Our target is a GIY-YIG domain-containing protein, or possibly one domain of it, with this sequence: MKPTGTHNYFVYILTNKNKTVLYVGVTEDLKERLYYHQNPISEHNRIPFTTKYACYYLVYFERFEDVSQAIDREKQIKKWSRTKKESLINATNPEWRFLNDEI

We start from an 82-residue minibinder: MRKVSKEEFEAVYASGDLKKIDKVLKQVKMVAVHLQGKKPREDVDFLMQIVDQTFEAVDKGDRKKALKYFEVVKNEYLYLLQ

Structure prediction before any mutation:
């Protein structure tokens, strides 16, 4: 159930099974977006990054009511080094558990 | 949600102003996020990718690349909103 009277926007980080690749994204429906990452539509001429590197596993997310703030945050995180992205993940998810079933 | 017109894209392109490009890119991305569940996924994801590449060019001060990618953003965005 979505929060009452608000819009939901999420900045999230996915990784592959071996945790060697990170993908940062933004969406208004995190569960639906994770489903699409795991079930890519076979379409002409484009293979999504997450399919190419099997980045299906959610390790971090932040919720925003304002899409502008979510985009600013995603842009900020995308610029970070791997080490800084890892620090963000480690602060709330030090075991790097795959959070897909918890959302 | 406020949409960006063809005329606004063209005025900003002609200006060559990286700050104006950045502002339009953010508005485009806000619309694109909204479109993720409403337009074909491949098309929305491509627009999002080009927007992010254009942001990178702007952040590096690469005006030539920013303008080149900005024109691609315009074409893809306007196509999706037809």
């Amino acid at each position: 159930m979505k929060p009452t009277g608000t819009h939901n926007y999420f900045v999230y980080i996915l990784t592959n099974k071996n945790k060697t690749v990170l993908y940062v994204g933004v969406t208004e429906d995190l569960k639906e977006r994770l489903y699409y990452h795991q079930n890519p539509i076979s379409e002409h001429n484009r293979i999504p990054f997450t399919t190419k590197y099997a980045c299906y596993y959610l390790v971090y997310f932040e919720r925003f009511e304002d899409v502008s703030q979510a985009i600013d945050r995603e842009k900020q995180i995308k610029k970070w080094s791997r080490t800084k992205k890892e620090s963000l993940i480690n602060a709330t998810n030090p075991e790097w558990r795959f959070l897909n079933d918890e959302i | 949600m406020r949409k960006v017109s063809k005329e606004e894209f063209e005025a900003v392109y002609a200006s060559g102003d990286l700050k104006k490009i950045d502002k339009v890119l953010k508005q485009v991305k806000m619309v694109a996020v909204h479109l993720q569940g409403k337009k074909p996924r491949e098309d929305v994801d491509f627009l999002m990718q080009i927007v992010d590449q254009t942001f990178e060019a702007v952040d590096k001060g690469d005006r030539k690349k920013a303008l080149k990618y900005f024109e691609v953003v315009k074409n893809e965005y306007l196509y999706l909103l037809q």

The site on the target has a partly hydrophobic patch, where V67 and I71 on a helix lie beside the strand residues Y9 and T27. Along that helix come the acidic D72 and E74, then the basic K75, K78 and K79. On another side are R33 and Y36, in a second helix, and a loop carrying P40, I41, H44 and R46.

The binder meets this surface mainly with helices 2 and 3. Its M30 and V33 cover the patch, its F55 rests against a lysine, and charged residues form salt bridges around them. All structures and binding changes here come from a model's predictions, and none is measured. We compare each variant with the reference, the best design up to that point.

## Variant 1: F55V

Swapping F55 for valine, in binder helix 3, brings a large predicted loss. The phenylalanine lies against target K75, whose long hydrocarbon stem makes a good partner for a flat ring. Valine is also hydrophobic, but it is short and probably cannot reach. The model no longer places the binder reliably, so we have no new contacts to read.

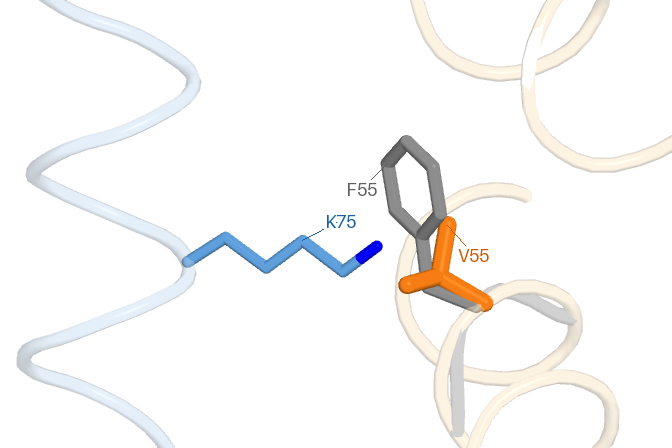
F55V near target K75, laid onto the reference pose, with the old side chain gray, the new one orange and target residues blue. Throughout, dashed lines are the polar contacts of just the one model drawn; the discussion ignores those that don't recur across predictions.

## Variant 2: Q36E

With Q36E, in the loop after binder helix 2, the design ranks worse. The glutamine hydrogen-bonds to the backbone of target V26 and to T27, against which it also rests. Glutamate has nearly the same shape, but it cannot donate a hydrogen bond and it adds a charge. Either difference could matter, and the variant's position on the target is too uncertain to tell us which.

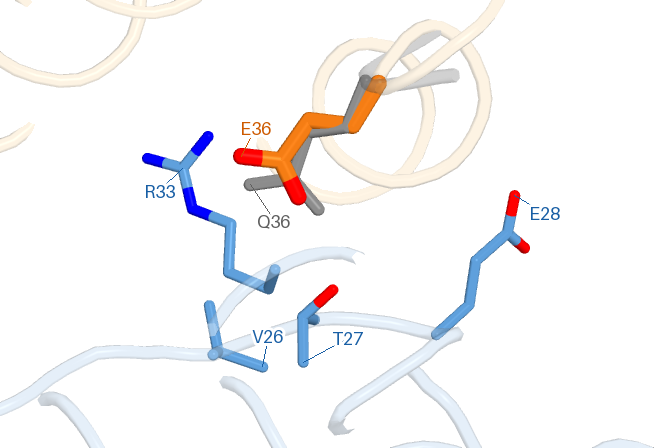
Q36E laid onto the reference pose, near target V26, T27, E28 and R33.

## Variant 3: A11K, M48F and K65L

These swaps, in binder helices 1, 3 and 4 respectively, together send computed binding sharply down. Binder A11 and K65 make no lasting contact with the target, and M48 only grazes target V26. No dependable complex emerges. The bulkier phenylalanine might crowd the interface, or the binder's own packing might suffer, but the contacts do not single out a cause.

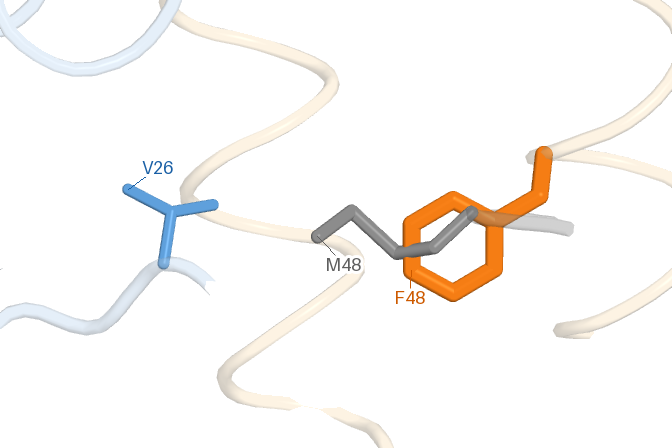
M48F beside target V26.

## Variant 4: F55L

The F55L variant is predicted to bind far more weakly. Leucine comes closer than valine to the size of the ring that leans on target K75, yet the binding mode again becomes uncertain. This suggests that being hydrophobic is not enough here. An aromatic ring offers a broad face and can attract a lysine's positive charge, which neither aliphatic side chain can match.

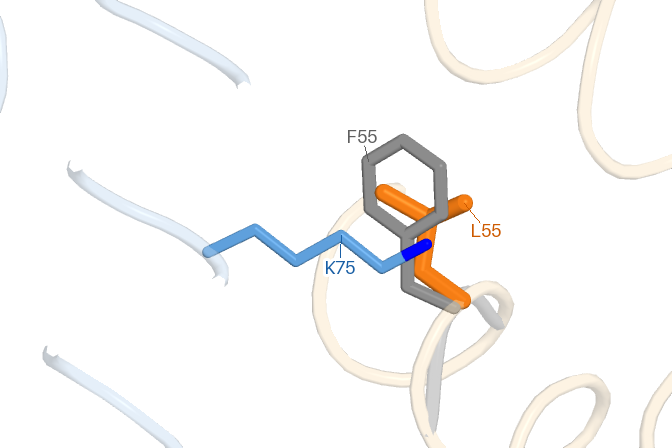
F55L laid onto the reference pose, next to target K75.

## Variant 5: R41K, Y69I and L81M

Combining R41K in binder helix 3 with Y69I and L81M in helix 4 ranks far worse. Of the original residues, only R41 is in steady contact with the target, lying against its Y36. The variant has no trustworthy pose. It is tempting to blame the interface swap, but residues away from the target can hold the fold in shape, and this result cannot separate their effects.

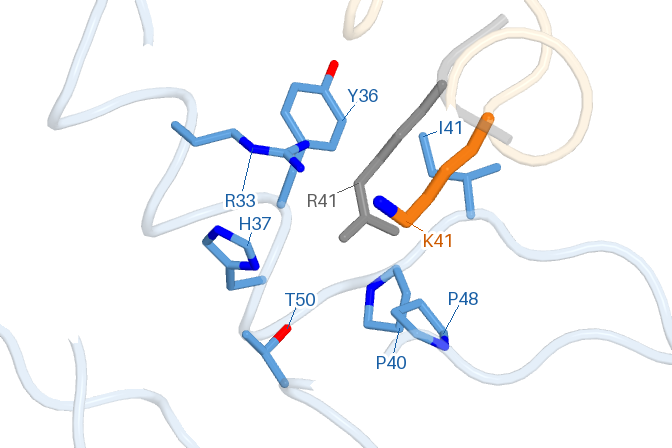
R41K with target R33, Y36, H37, P40, I41, P48 and T50.

## Variant 6: D43S

D43S, in binder helix 3, is expected to reduce affinity. The aspartate forms a salt bridge with target R46, whereas serine is shorter and neutral. Losing that charge pair is the likely explanation, although the model cannot settle on a complex that shows what serine does instead.

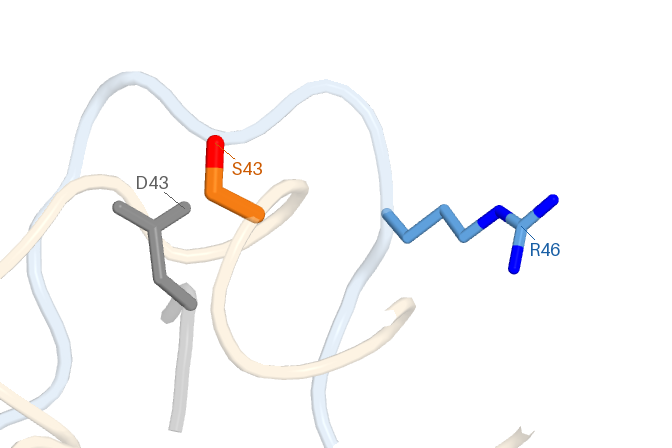
D43S near target R46.

## Variant 7: Q36K

Putting lysine in the binder's loop with Q36K gives a large predicted loss. Lysine can donate hydrogen bonds, but it is longer than the glutamine that reaches target V26 and T27, and it carries a positive charge near target R33. The pose is again unreliable. Since both charges fare poorly, we can infer that this position prefers a neutral side chain.

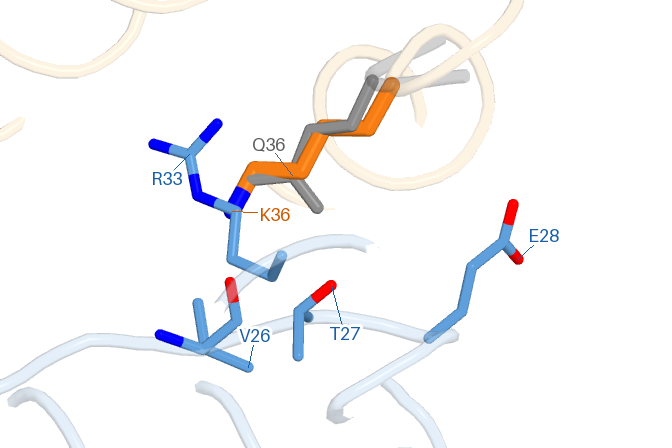
Q36K laid onto the reference pose, among target V26, T27, E28 and R33.

## Variant 8: R41K

When R41K is made alone, computed binding goes down. Lysine keeps the charge but lacks arginine's flat guanidinium group, which can lie against a ring such as target Y36. With no clear pose, the importance of flatness remains an inference. The drop is smaller than in variant 5, so the helix 4 swaps probably added to that one.

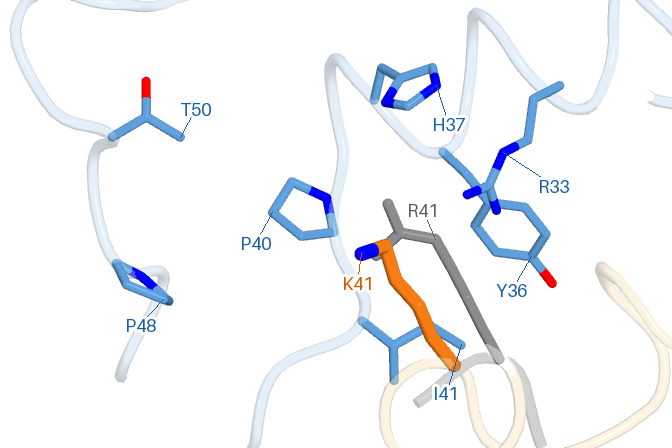
R41K with target R33, Y36, H37, P40, I41, P48 and T50 around it.

## Variant 9: V33K

V33K, in binder helix 2, is expected to reduce affinity greatly. The valine nestles against target Y9, T27 and V67. Lysine brings a long chain and a charge to this sheltered spot, where it would probably have to shed water at considerable cost. The model finds no convincing way to seat the variant.

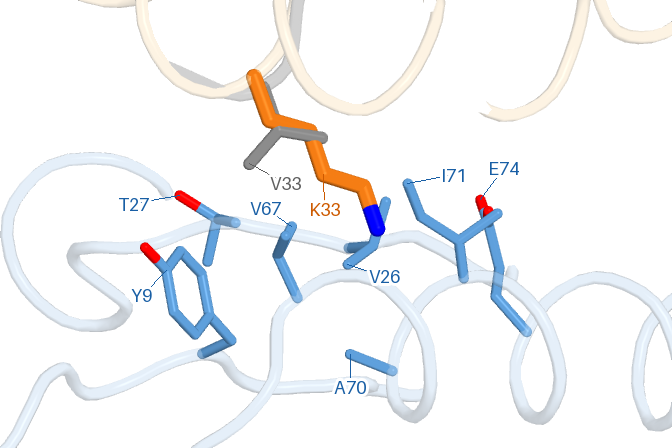
V33K laid onto the reference pose, with target Y9, V26, T27, V67, A70, I71 and E74.

## Variant 10: M30F

One turn earlier in the same helix, M30F ranks worse. The flexible methionine fits against target V67, S68 and I71. Phenylalanine is broad and rigid, so it may be too bulky for that space, though the predicted complex is too uncertain to show a clash. The starting design is still the reference.

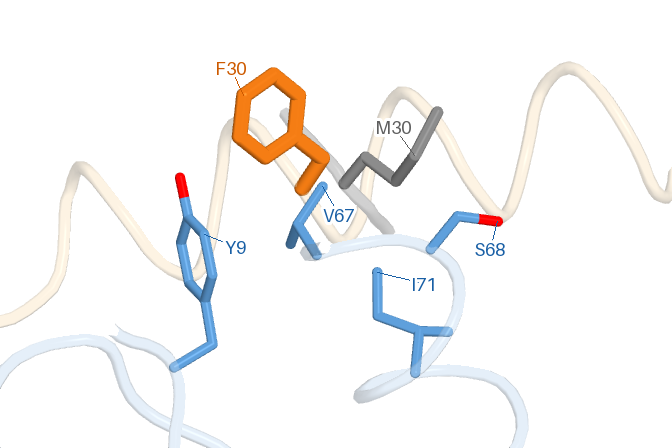
M30F beside target Y9, V67, S68 and I71.

## Variant 11: F55W

With F55W, we get a large predicted gain. Tryptophan keeps the contact with target K75 and also reaches target I71. Its larger ring system apparently joins the lysine contact to the hydrophobic patch, which fits the losses with the smaller valine and leucine. Elsewhere, binder H34 gains a hydrogen bond to target E28, while binder D22 loses its salt bridge to K75. This variant becomes the reference.

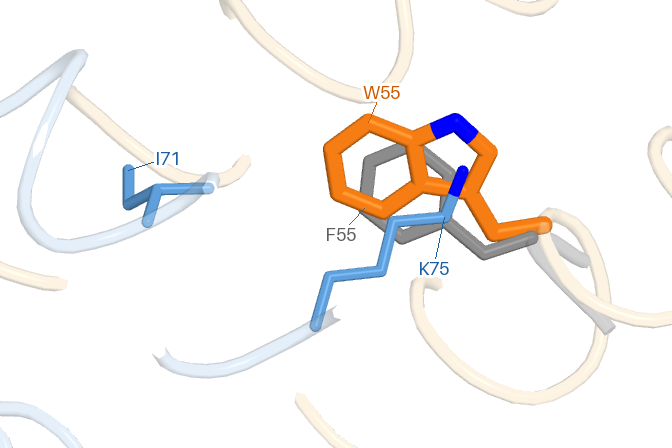
F55W with target I71 and K75.

## Variant 12: M30V, Q36T and E42V

Made together on top of W55, the swaps M30V, Q36T and E42V are predicted to bind more tightly. In binder helix 2, V30 keeps methionine's contacts with target V67 and I71 but gives up S68. In the loop, T36 drops glutamine's hydrogen bonds to target V26 and T27 and only brushes target E28 and R33. In helix 3, V42 lies against target R46, where the glutamate lay against target H44.

Binder E76 also gains a salt bridge to R46, and the hydrogen bond from binder H34 to E28 disappears. We cannot credit any single swap, but we learn that the glutamine's hydrogen bonds are dispensable in this setting. All three swaps pass into the new reference.

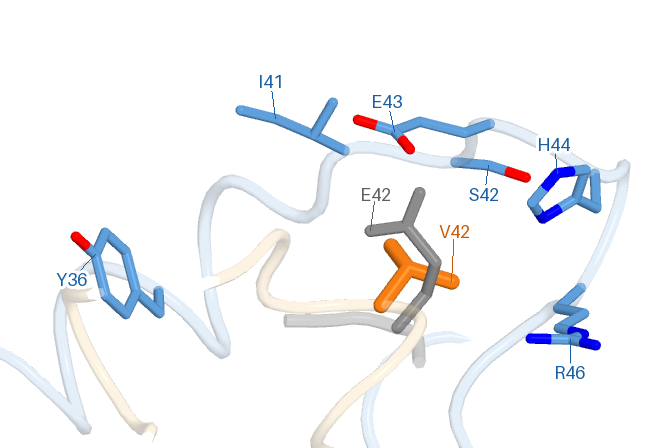
E42V near target Y36, I41, S42, E43, H44 and R46.

## Variant 13: V42A

Trimming the binder with V42A makes computed binding go down. Valine sits against target R46, while alanine makes only glancing contact with that residue and target Y36. The valine's branches seem to provide useful nonpolar surface against the arginine's stem, so V42 stays.

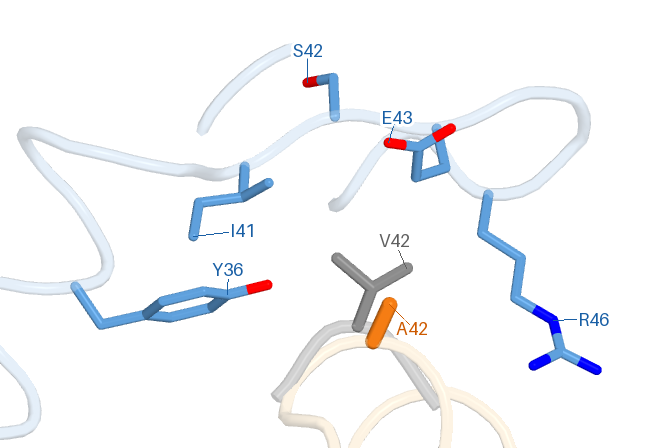
V42A near target Y36, I41, S42, E43 and R46.

## Variant 14: V30Y

The V30Y variant ranks far worse. Valine touches both target V67 and I71, but tyrosine, despite its size, touches only V67. Binder K29 also moves away from the like-charged target K78, which ought to help and so does not explain the loss. Taken with M30F, the result suggests that an aromatic ring fits poorly on this part of the patch. We keep V30.

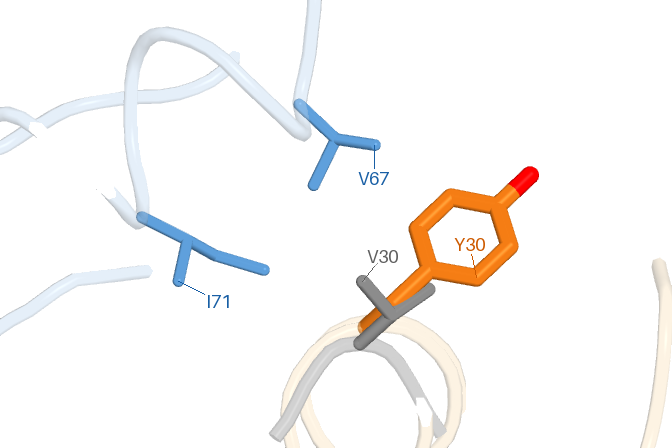
V30Y beside target V67 and I71.

## Variant 15: W55F

Going back to phenylalanine with W55F produces a large predicted loss. The smaller ring still meets target K75 but no longer reaches target I71. This mirrors variant 11 in a changed background and strengthens the inference that spanning both residues matters. W55 remains in the reference.

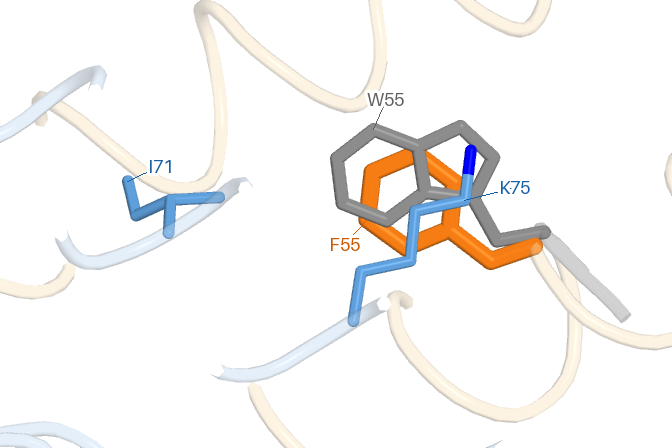
W55F with target I71 and K75.

## Variant 16: R41H

R41H, in binder helix 3, is expected to enhance affinity. Arginine rests only on target Y36. Histidine keeps that contact, hydrogen-bonds to the backbone of the same residue, and also fits against target P40 and I41. Alongside the loss with lysine, this suggests that a flat, polar group matters more here than positive charge. The swap is carried forward.

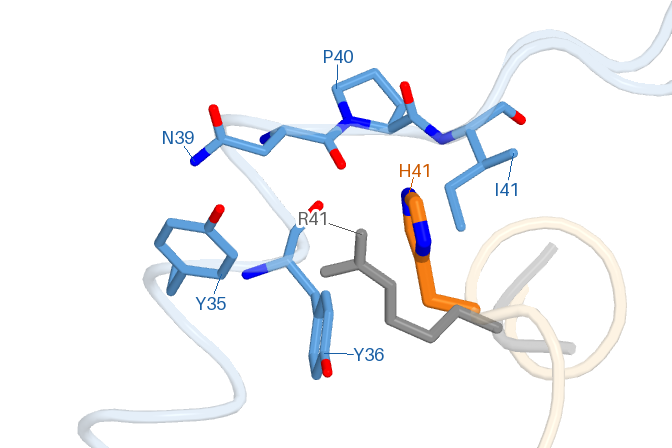
R41H among target Y35, Y36, N39, P40 and I41.

## The final design

Variant 16 is the best overall, carrying M30V, Q36T, R41H, E42V and F55W: MRKVSKEEFEAVYASGDLKKIDKVLKQVKVVAVHLTGKKPHVDVDFLMQIVDQTWEAVDKGDRKKALKYFEVVKNEYLYLLQ

It ranks far better than the starting design, and its interface is predicted with confidence. In this complex, binder D22 again pairs with target K75, binder H34 hydrogen-bonds to target Y9, and binder T36 rests on target Y36.

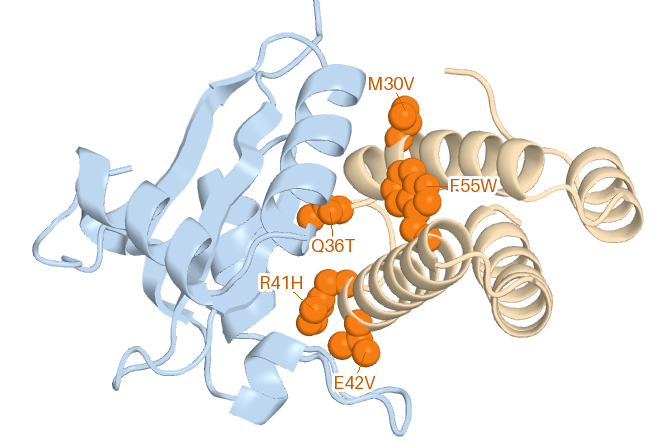
The whole final complex, with the target pale blue, the binder pale orange and the side chains that differ from the start as orange spheres.

## What this target wants

The predictions most clearly favor a large aromatic at binder position 55, with tryptophan spanning target I71 and K75. On the patch around target Y9, V67 and I71, they favor compact hydrophobic residues, as in binder V30 and V33. Against target Y36 and the loop that follows it, they favor histidine at binder position 41 and valine at 42.

Acidic binder residues complement the target's basic rim: D43 and E76 pair with R46, D45 with R33, D52 with K78, and D59 with K75 and K79. Binder K26 and K29 answer target D72 and E74. Of these charges, only D43 is tested directly, and the predictions favor keeping it.

On the binder, they argue against anything smaller than tryptophan among the residues tried at 55, aromatic rings at 30, lysine at 33 or 41, alanine at 42, and either charge at 36.